Mutating a minibinder against a putative anti-sigma-factor antagonist

The target, a putative anti-sigma-factor antagonist from Alphaproteobacteria: MSITLSVQSAGNVATVVVRGALTSDTQTAFKQQVEPVLSNPSVSKIKLDFSGLQSIEAASSGMLMFLSATAKSKNKSLGVSNANQQVLAVMHKANLGKVLEIA

The starting design, an 87-residue minibinder: SAEAFARIIAILLNADDNEDVSEALINFFENIVDTANGKKLTPRHRRAKKRIRELIKEAKRASPEERRKILYELKEVAYELVDVLAQ

Predicted complex (target, then binder):
Amino acid sequence: MSITLSVQSAGNVATVVVRGALTSDTQTAFKQQVEPVLSNPSVSKIKLDFSGLQSIEAASSGMLMFLSATAKSKNKSLGVSNANQQVLAVMHKANLGKVLEIA
Amino acid sequence: SAEAFARIIAILLNADDNEDVSEALINFFENIVDTANGKKLTPRHRRAKKRIRELIKEAKRASPEERRKILYELKEVAYELVDVLAQ
Repeated sequence: MSITLSVQSAGNVATVVVRGALTSDTQTAFKQQVEPVLSNPSVSKIKLDFSGLQSIEAASSGMLMFLSATAKSKNKSLGVSNANQQVLAVMHKANLGKVLEIA
Repeated sequence: SAEAFARIIAILLNADDNEDVSEALINFFENIVDTANGKKLTPRHRRAKKRIRELIKEAKRASPEERRKILYELKEVAYELVDVLAQ
């Protein structure tokens, strides 16, 4: 299973459209593609659009928590939107909503 | 700032204790180590990184009760390394 990201920017908001699955096998590629957005001084808000995300492993919620901490350390916000019911259930069980916005 | 990492660790350790939270926290600490591997480290930071790796290995094979204790120790050791993460 693979992962594909597409970054769309409007002013200070970057929307990262995610397709595929977040697993131990795709986590590194995901992080590498999000890193430039986290480091972009023009971006203050990052929206991870999970509309194309089919599945997420519970452990990958830890990587998203780490990215949320990284964003906060750079005075940026990180949130998730459009996750399907299966992905939402995994994220909520791992308490991801306590550390980033899930819309 | 390094405080962002400390706050998230504290929130999650005080939240519901379930297997998925534990797996997420272990992965979170793995990401701390991965990030530190790309930084210049003092001897104190290198010792903290080594201890975190050891504790992660212990946490992966511990019972749920033992793992909770290890995760709290991971929090304390990670505080010694979080300033490197903000670089």

The site centres on the target helix running through Ala58 to Ser73, which presents hydrophobic Met65 and Phe66. Target Lys31 lies on one flank, and Lys93, Asn95, Lys98 and Val99 on the other. The binder covers this surface with its first two helices and the loop between them. Every structure and outcome here is a computer prediction, and none has been measured. Each mutant is made from the running best and compared with it.

1. What does F28M+N31Q do in binder helix 2? The mutant is predicted to bind better and becomes the running best. Flexible Met28 rests against target Gly62, Met65 and Phe66, as the phenylalanine did. The longer Gln31 still hydrogen-bonds to target Lys31 and touches Phe66, and now reaches Met63 too. Binder Leu25 also meets target Met65. Helix 2 may fit more snugly, though neither mutation can be credited alone.

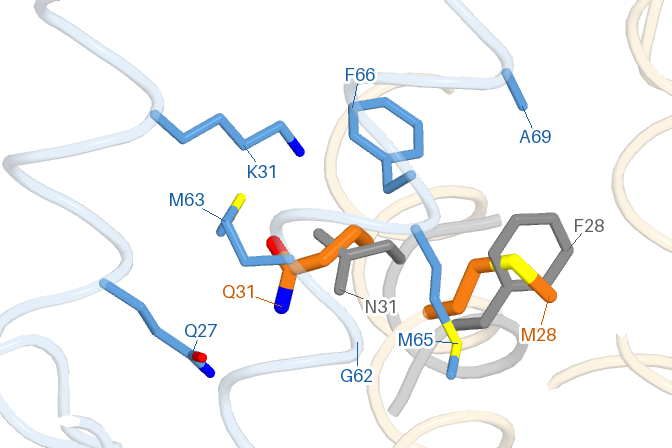
F28M+N31Q, with old side chains in gray, new ones in orange, and target residues including Lys31, Met63, Met65 and Phe66 in blue. In every panel, a dashed line is a polar contact in that particular model; the discussion ignores those that don't recur across predictions.

2. How does I11P+Q31L fare? Predicted binding is about the same, so the running best stays. In helix 1, Pro11 keeps the isoleucine's contact with target Lys98 but loses Val99. Leu31 trades the hydrogen bond for packing against target Gln27 and Lys31, retaining Met63 and Phe66. New contacts from binder Leu85 may offset those lost by binder Ser1 and Phe5.

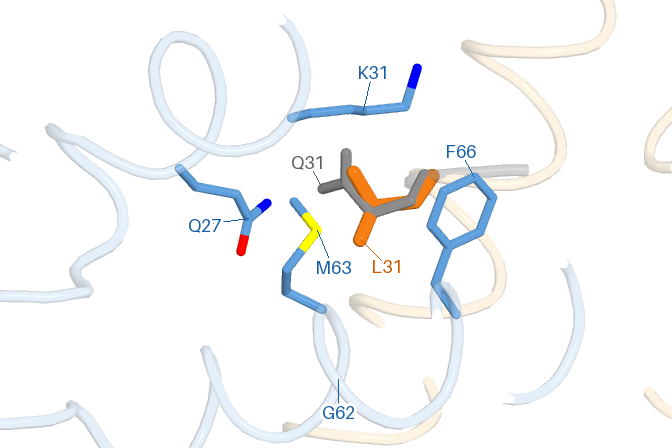
Q31L beside target Gln27, Lys31, Met63 and Phe66.

3. What follows from M28W+A86F? This design is predicted to bind far worse. Trp28 still touches target Met65 and Phe66 but loses Gly62, suggesting that its double ring is too bulky to lie close to the helix. In binder helix 4, Phe86 presses on target Ser73, which the alanine only grazed, while helix 1 loses contacts. Either mutation could be responsible.

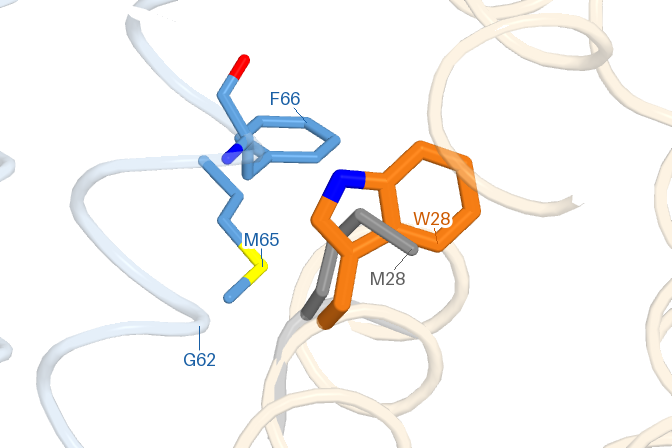
M28W with target Gly62, Met65 and Phe66.

4. What happens with A4L+Q31W? The pair is predicted to bind worse. Leu4 in helix 1 touches target Lys72, as the alanine did. Trp31 replaces the hydrogen bond to target Lys31 with one to Gln27, and spreads over Gln27, Thr28 and Lys31 as well as Met63 and Phe66. These broader contacts do not explain the decline.

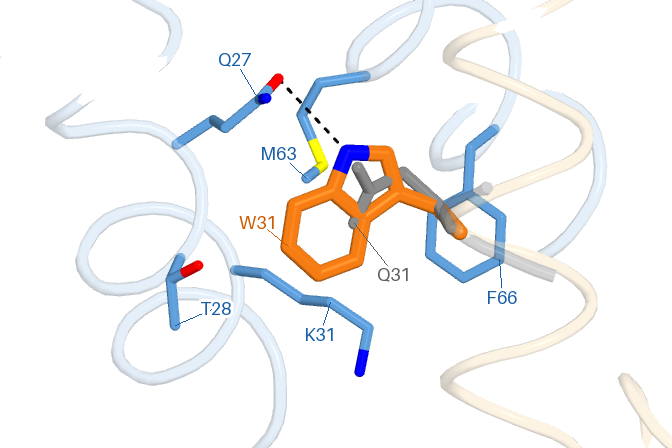
Q31W among target Gln27, Thr28, Lys31, Met63 and Phe66.

5. How does N18I+E23D compare? It is predicted to bind far worse, with no reliable placement on the target. In the running best, loop residue Asn18 hydrogen-bonds to the backbone of target Lys93, and Glu23 in helix 2 touches target Ala59. An isoleucine side chain cannot make that bond, and aspartate is shorter and less suited to helices, so both changes may contribute.

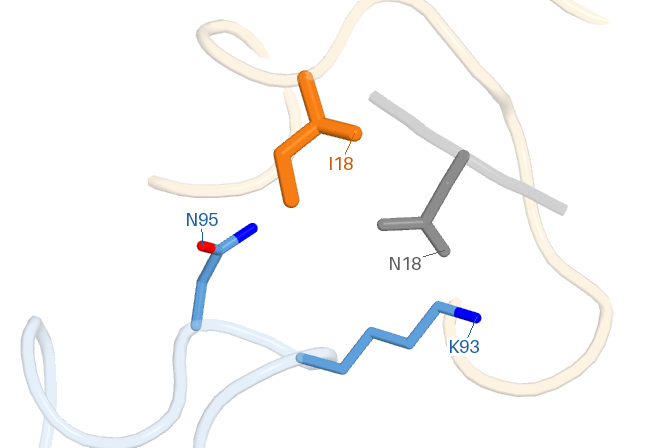
N18I, laid onto the earlier design's pose, near target Lys93 and Asn95.

6. What comes of A24I+Q31D, both in helix 2? Predicted binding is far worse, and the modelled complex is too uncertain to read. Binder Ala24 normally sits against target Ser61 and Met65, where branched isoleucine may be crowded. Asp31 would bring a short, charged side chain to where glutamine covers hydrophobic target Met63 and Phe66.

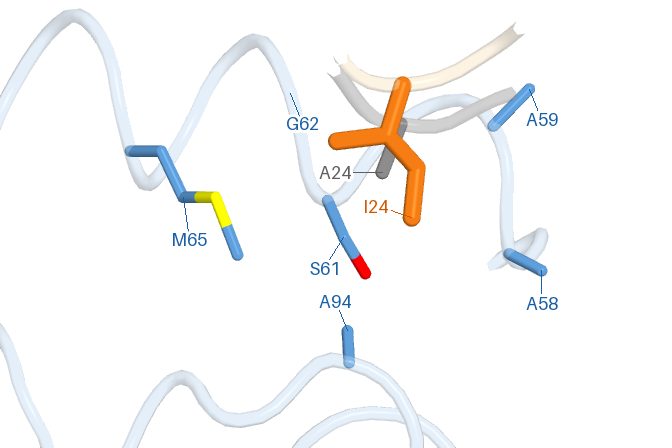
A24I with target Ala58, Ser61, Gly62 and Met65.

7. Where does A15G+A24Y lead? It too is predicted to bind far worse. Gly15 in the loop only brushes target Asn95 and Lys98, on which the alanine rested. Tyr24 extends beyond target Ser61 and Met65 to Ala58, Ala59 and Ala94, but binder Asp16 and Asn18 lose their hydrogen bonds to the target. The ring may displace the loop, or glycine may loosen it.

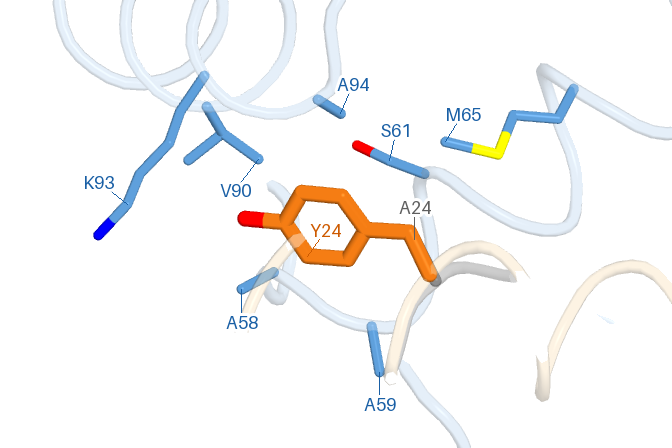
A24Y among target Ala58, Ala59, Ser61, Met65 and Ala94.

8. What is the effect of D16S+A24G? Predicted binding hardly changes, and neither mutation is kept. Gly24 only skims the target surface around Ser61 and Met65. Ser16 gives up a backbone hydrogen bond to target Asn95, but binder Ala15 gains one, perhaps compensating. Losing the methyl group at binder position 24 appears tolerable in this pairing.

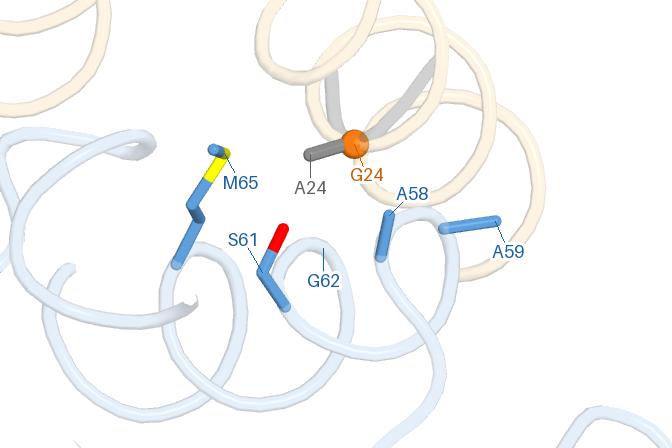
A24G facing target Ala58, Ser61, Gly62 and Met65.

9. And F5E+A24S? The mutant is predicted to bind far worse. Phe5 in helix 1 lay across target Phe66, Ala69, Thr70 and Ser73, whereas Glu5 makes no lasting contact. Ser24 preserves the alanine's packing and adds a hydrogen bond to the backbone of target Ala58. Swapping a ring for a charge over a largely nonpolar patch therefore seems the likelier cause.

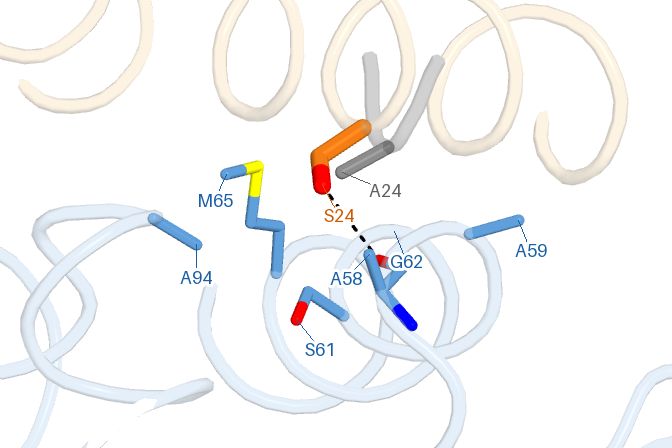
A24S beside target Ala58, Ser61 and Met65.

10. How does the binder respond to R7E+A15S? It is predicted to bind better, and both mutations join the running best. Arg7 in helix 1 had no stable partner, while Glu7 forms a salt bridge with target Lys72. Ser15 keeps the alanine's packing on target Asn95 and Lys98 and adds a hydrogen bond to Asn95. Each supplies a plausible polar match, but their contributions cannot be separated.

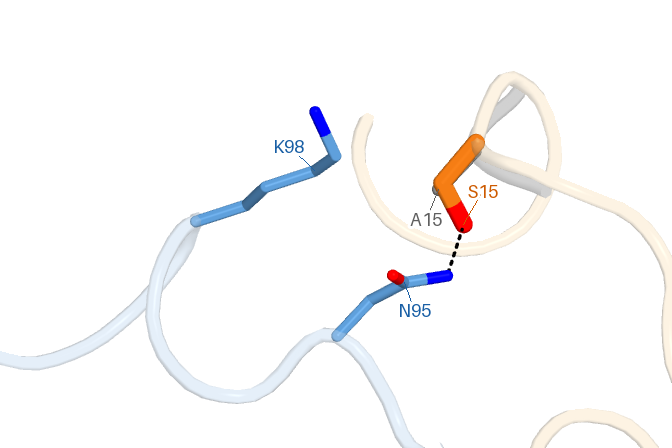
A15S with target Asn95 and Lys98.

11. What does A24Q+E58Q bring? This mutant is predicted to bind worse. Gln24 adds target Ala58 to the alanine's contacts, but binder Glu7 loses its salt bridge with target Lys72. Binder position 58, in helix 3, has no steady contact before or after. The longer side chain at binder position 24 may shift how the helices sit.

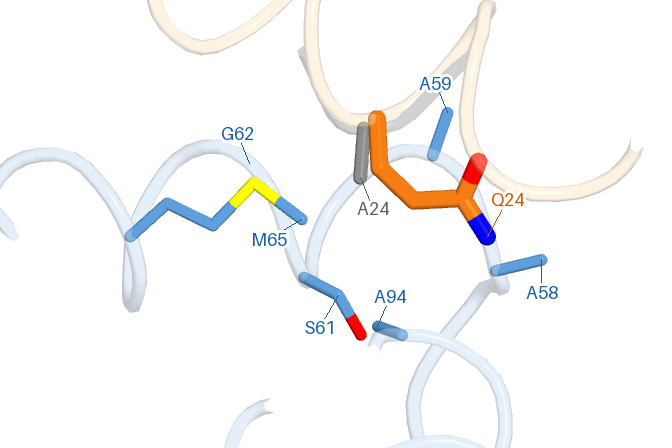
A24Q near target Ala58, Ser61 and Met65.

12. How does L12V+D34R turn out? Binding is predicted to be far worse, and no dependable complex emerges. Leu12 in helix 1 spans target Met65, Asn95 and Val99, which shorter valine may fail to do. Asp34 in helix 2 pairs with target Lys31, so arginine would be expected to turn attraction into repulsion.

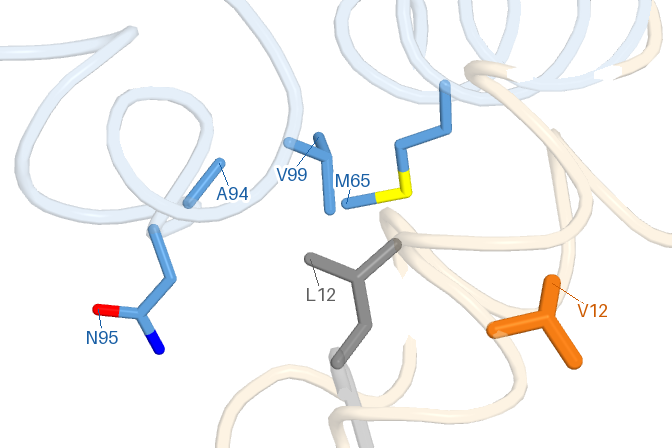
L12V, laid onto the earlier design's pose, with target Met65, Asn95 and Val99.

13. What about S15N+D20Y? It is predicted to bind about as well as the running best, which stays. Asn15 keeps target Lys98 but loses the serine's hold on Asn95. Tyr20 in helix 2 lies against target Ala58 and Lys93 without the aspartate's salt bridge. Binder Val21 gains contact with target Asn95, perhaps making up some of the difference.

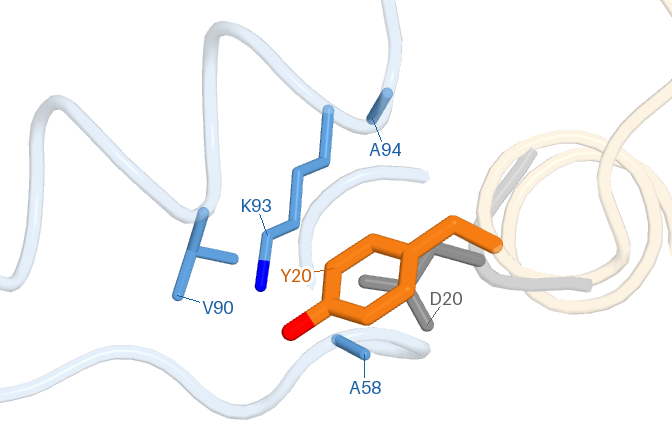
D20Y beside target Ala58, Val90, Lys93 and Ala94.

14. What results from A4L+D16S? The design is predicted to bind far worse. Binder Ala4 nestled against target Lys72 and Ser73, but Leu4 only grazes Lys72, and binder Phe5 and Glu7 lose packing. Ser16 loses a faint contact with target Asn95. Both mutants containing A4L decline, hinting that leucine seats helix 1 poorly, though it is never tested alone.

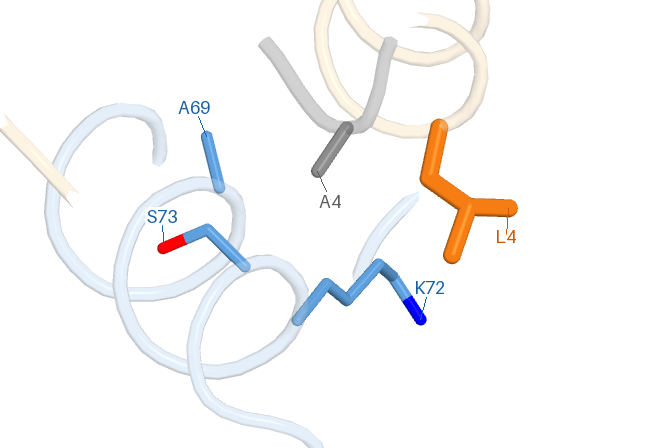
A4L with target Ala69, Lys72 and Ser73.

15. How does S1A+I11M perform? Predicted binding is essentially unchanged, and the pair is not carried forward. Binder Ala1, like the serine, scarcely reaches target Ser73. Met11 covers target Lys98 and Val99 as the isoleucine did, suggesting that either hydrophobic side chain serves. Binder Asp20 loses its salt bridge with target Lys93 at no evident cost.

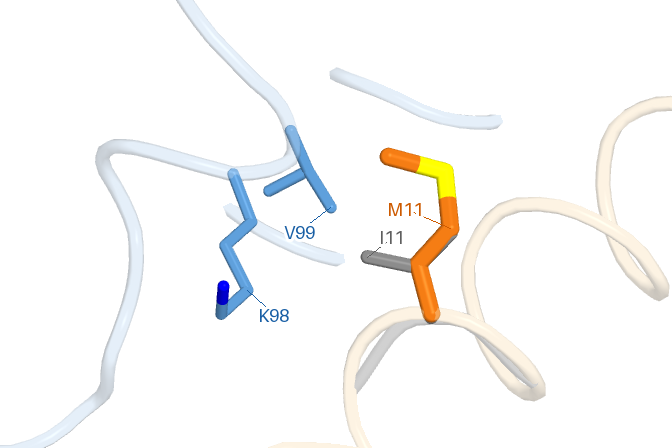
I11M against target Lys98 and Val99.

16. What does F5L+L25I do? It is predicted to bind far worse. Where binder Phe5 covered target Phe66, Ala69 and Thr70, Leu5 just brushes Ala69. Ile25 in helix 2 maintains the leucine's contact with target Met65. Together with mutant 9, this suggests that binder position 5 needs the ring's reach as well as hydrophobicity.

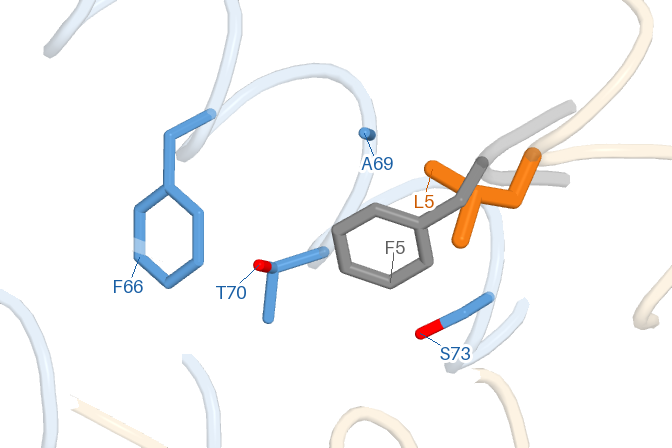
F5L with target Phe66, Ala69, Thr70 and Ser73.

The overall best is mutant 10, which carries F28M+N31Q+R7E+A15S. It is predicted to bind better than the start, with a confidently modelled interface.

Its sequence: SAEAFAEIIAILLNSDDNEDVSEALINMFEQIVDTANGKKLTPRHRRAKKRIRELIKEAKRASPEERRKILYELKEVAYELVDVLAQ

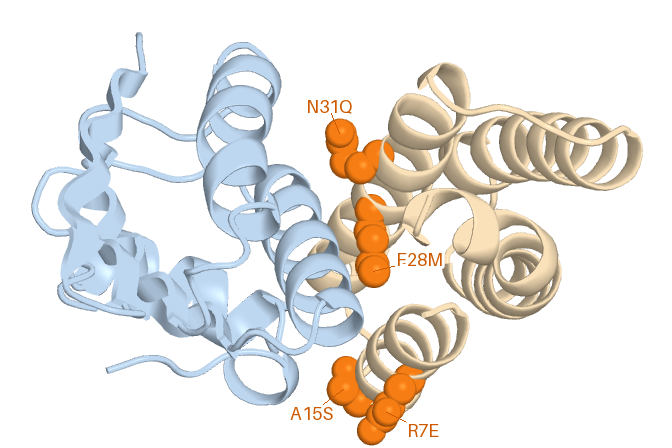
The whole final complex, with the target pale blue, the binder pale orange and side chains that differ from the start as orange spheres.

What does this target want from a binder? The predictions favor a hydrophobic centre, with binder Phe5, Met28 and Ile32 around target Phe66, binder Leu12 and Leu25 on target Met65, and binder Ile8 and Ile11 on target Val99. They favor small side chains where the helices meet: alanine at binder position 4, and alanine or glycine at 24. At the rim, the favored design pairs binder Glu7 with target Lys72, binder Ser15 with target Asn95, binder Asn18 with the backbone of target Lys93, and binder Gln31 and Asp34 with target Lys31. Binder positions 1, 11 and 20 appear more forgiving, and 31 also accepts leucine.

Because the mutations come in pairs, advice on any single position is an inference. With that limit, the predictions argue against bulk at binder positions 4 and 24, tryptophan at 28 or 31, aspartate at 31, removing the ring at 5, shortening 12, a nonpolar residue at 18, and a positive charge at 34.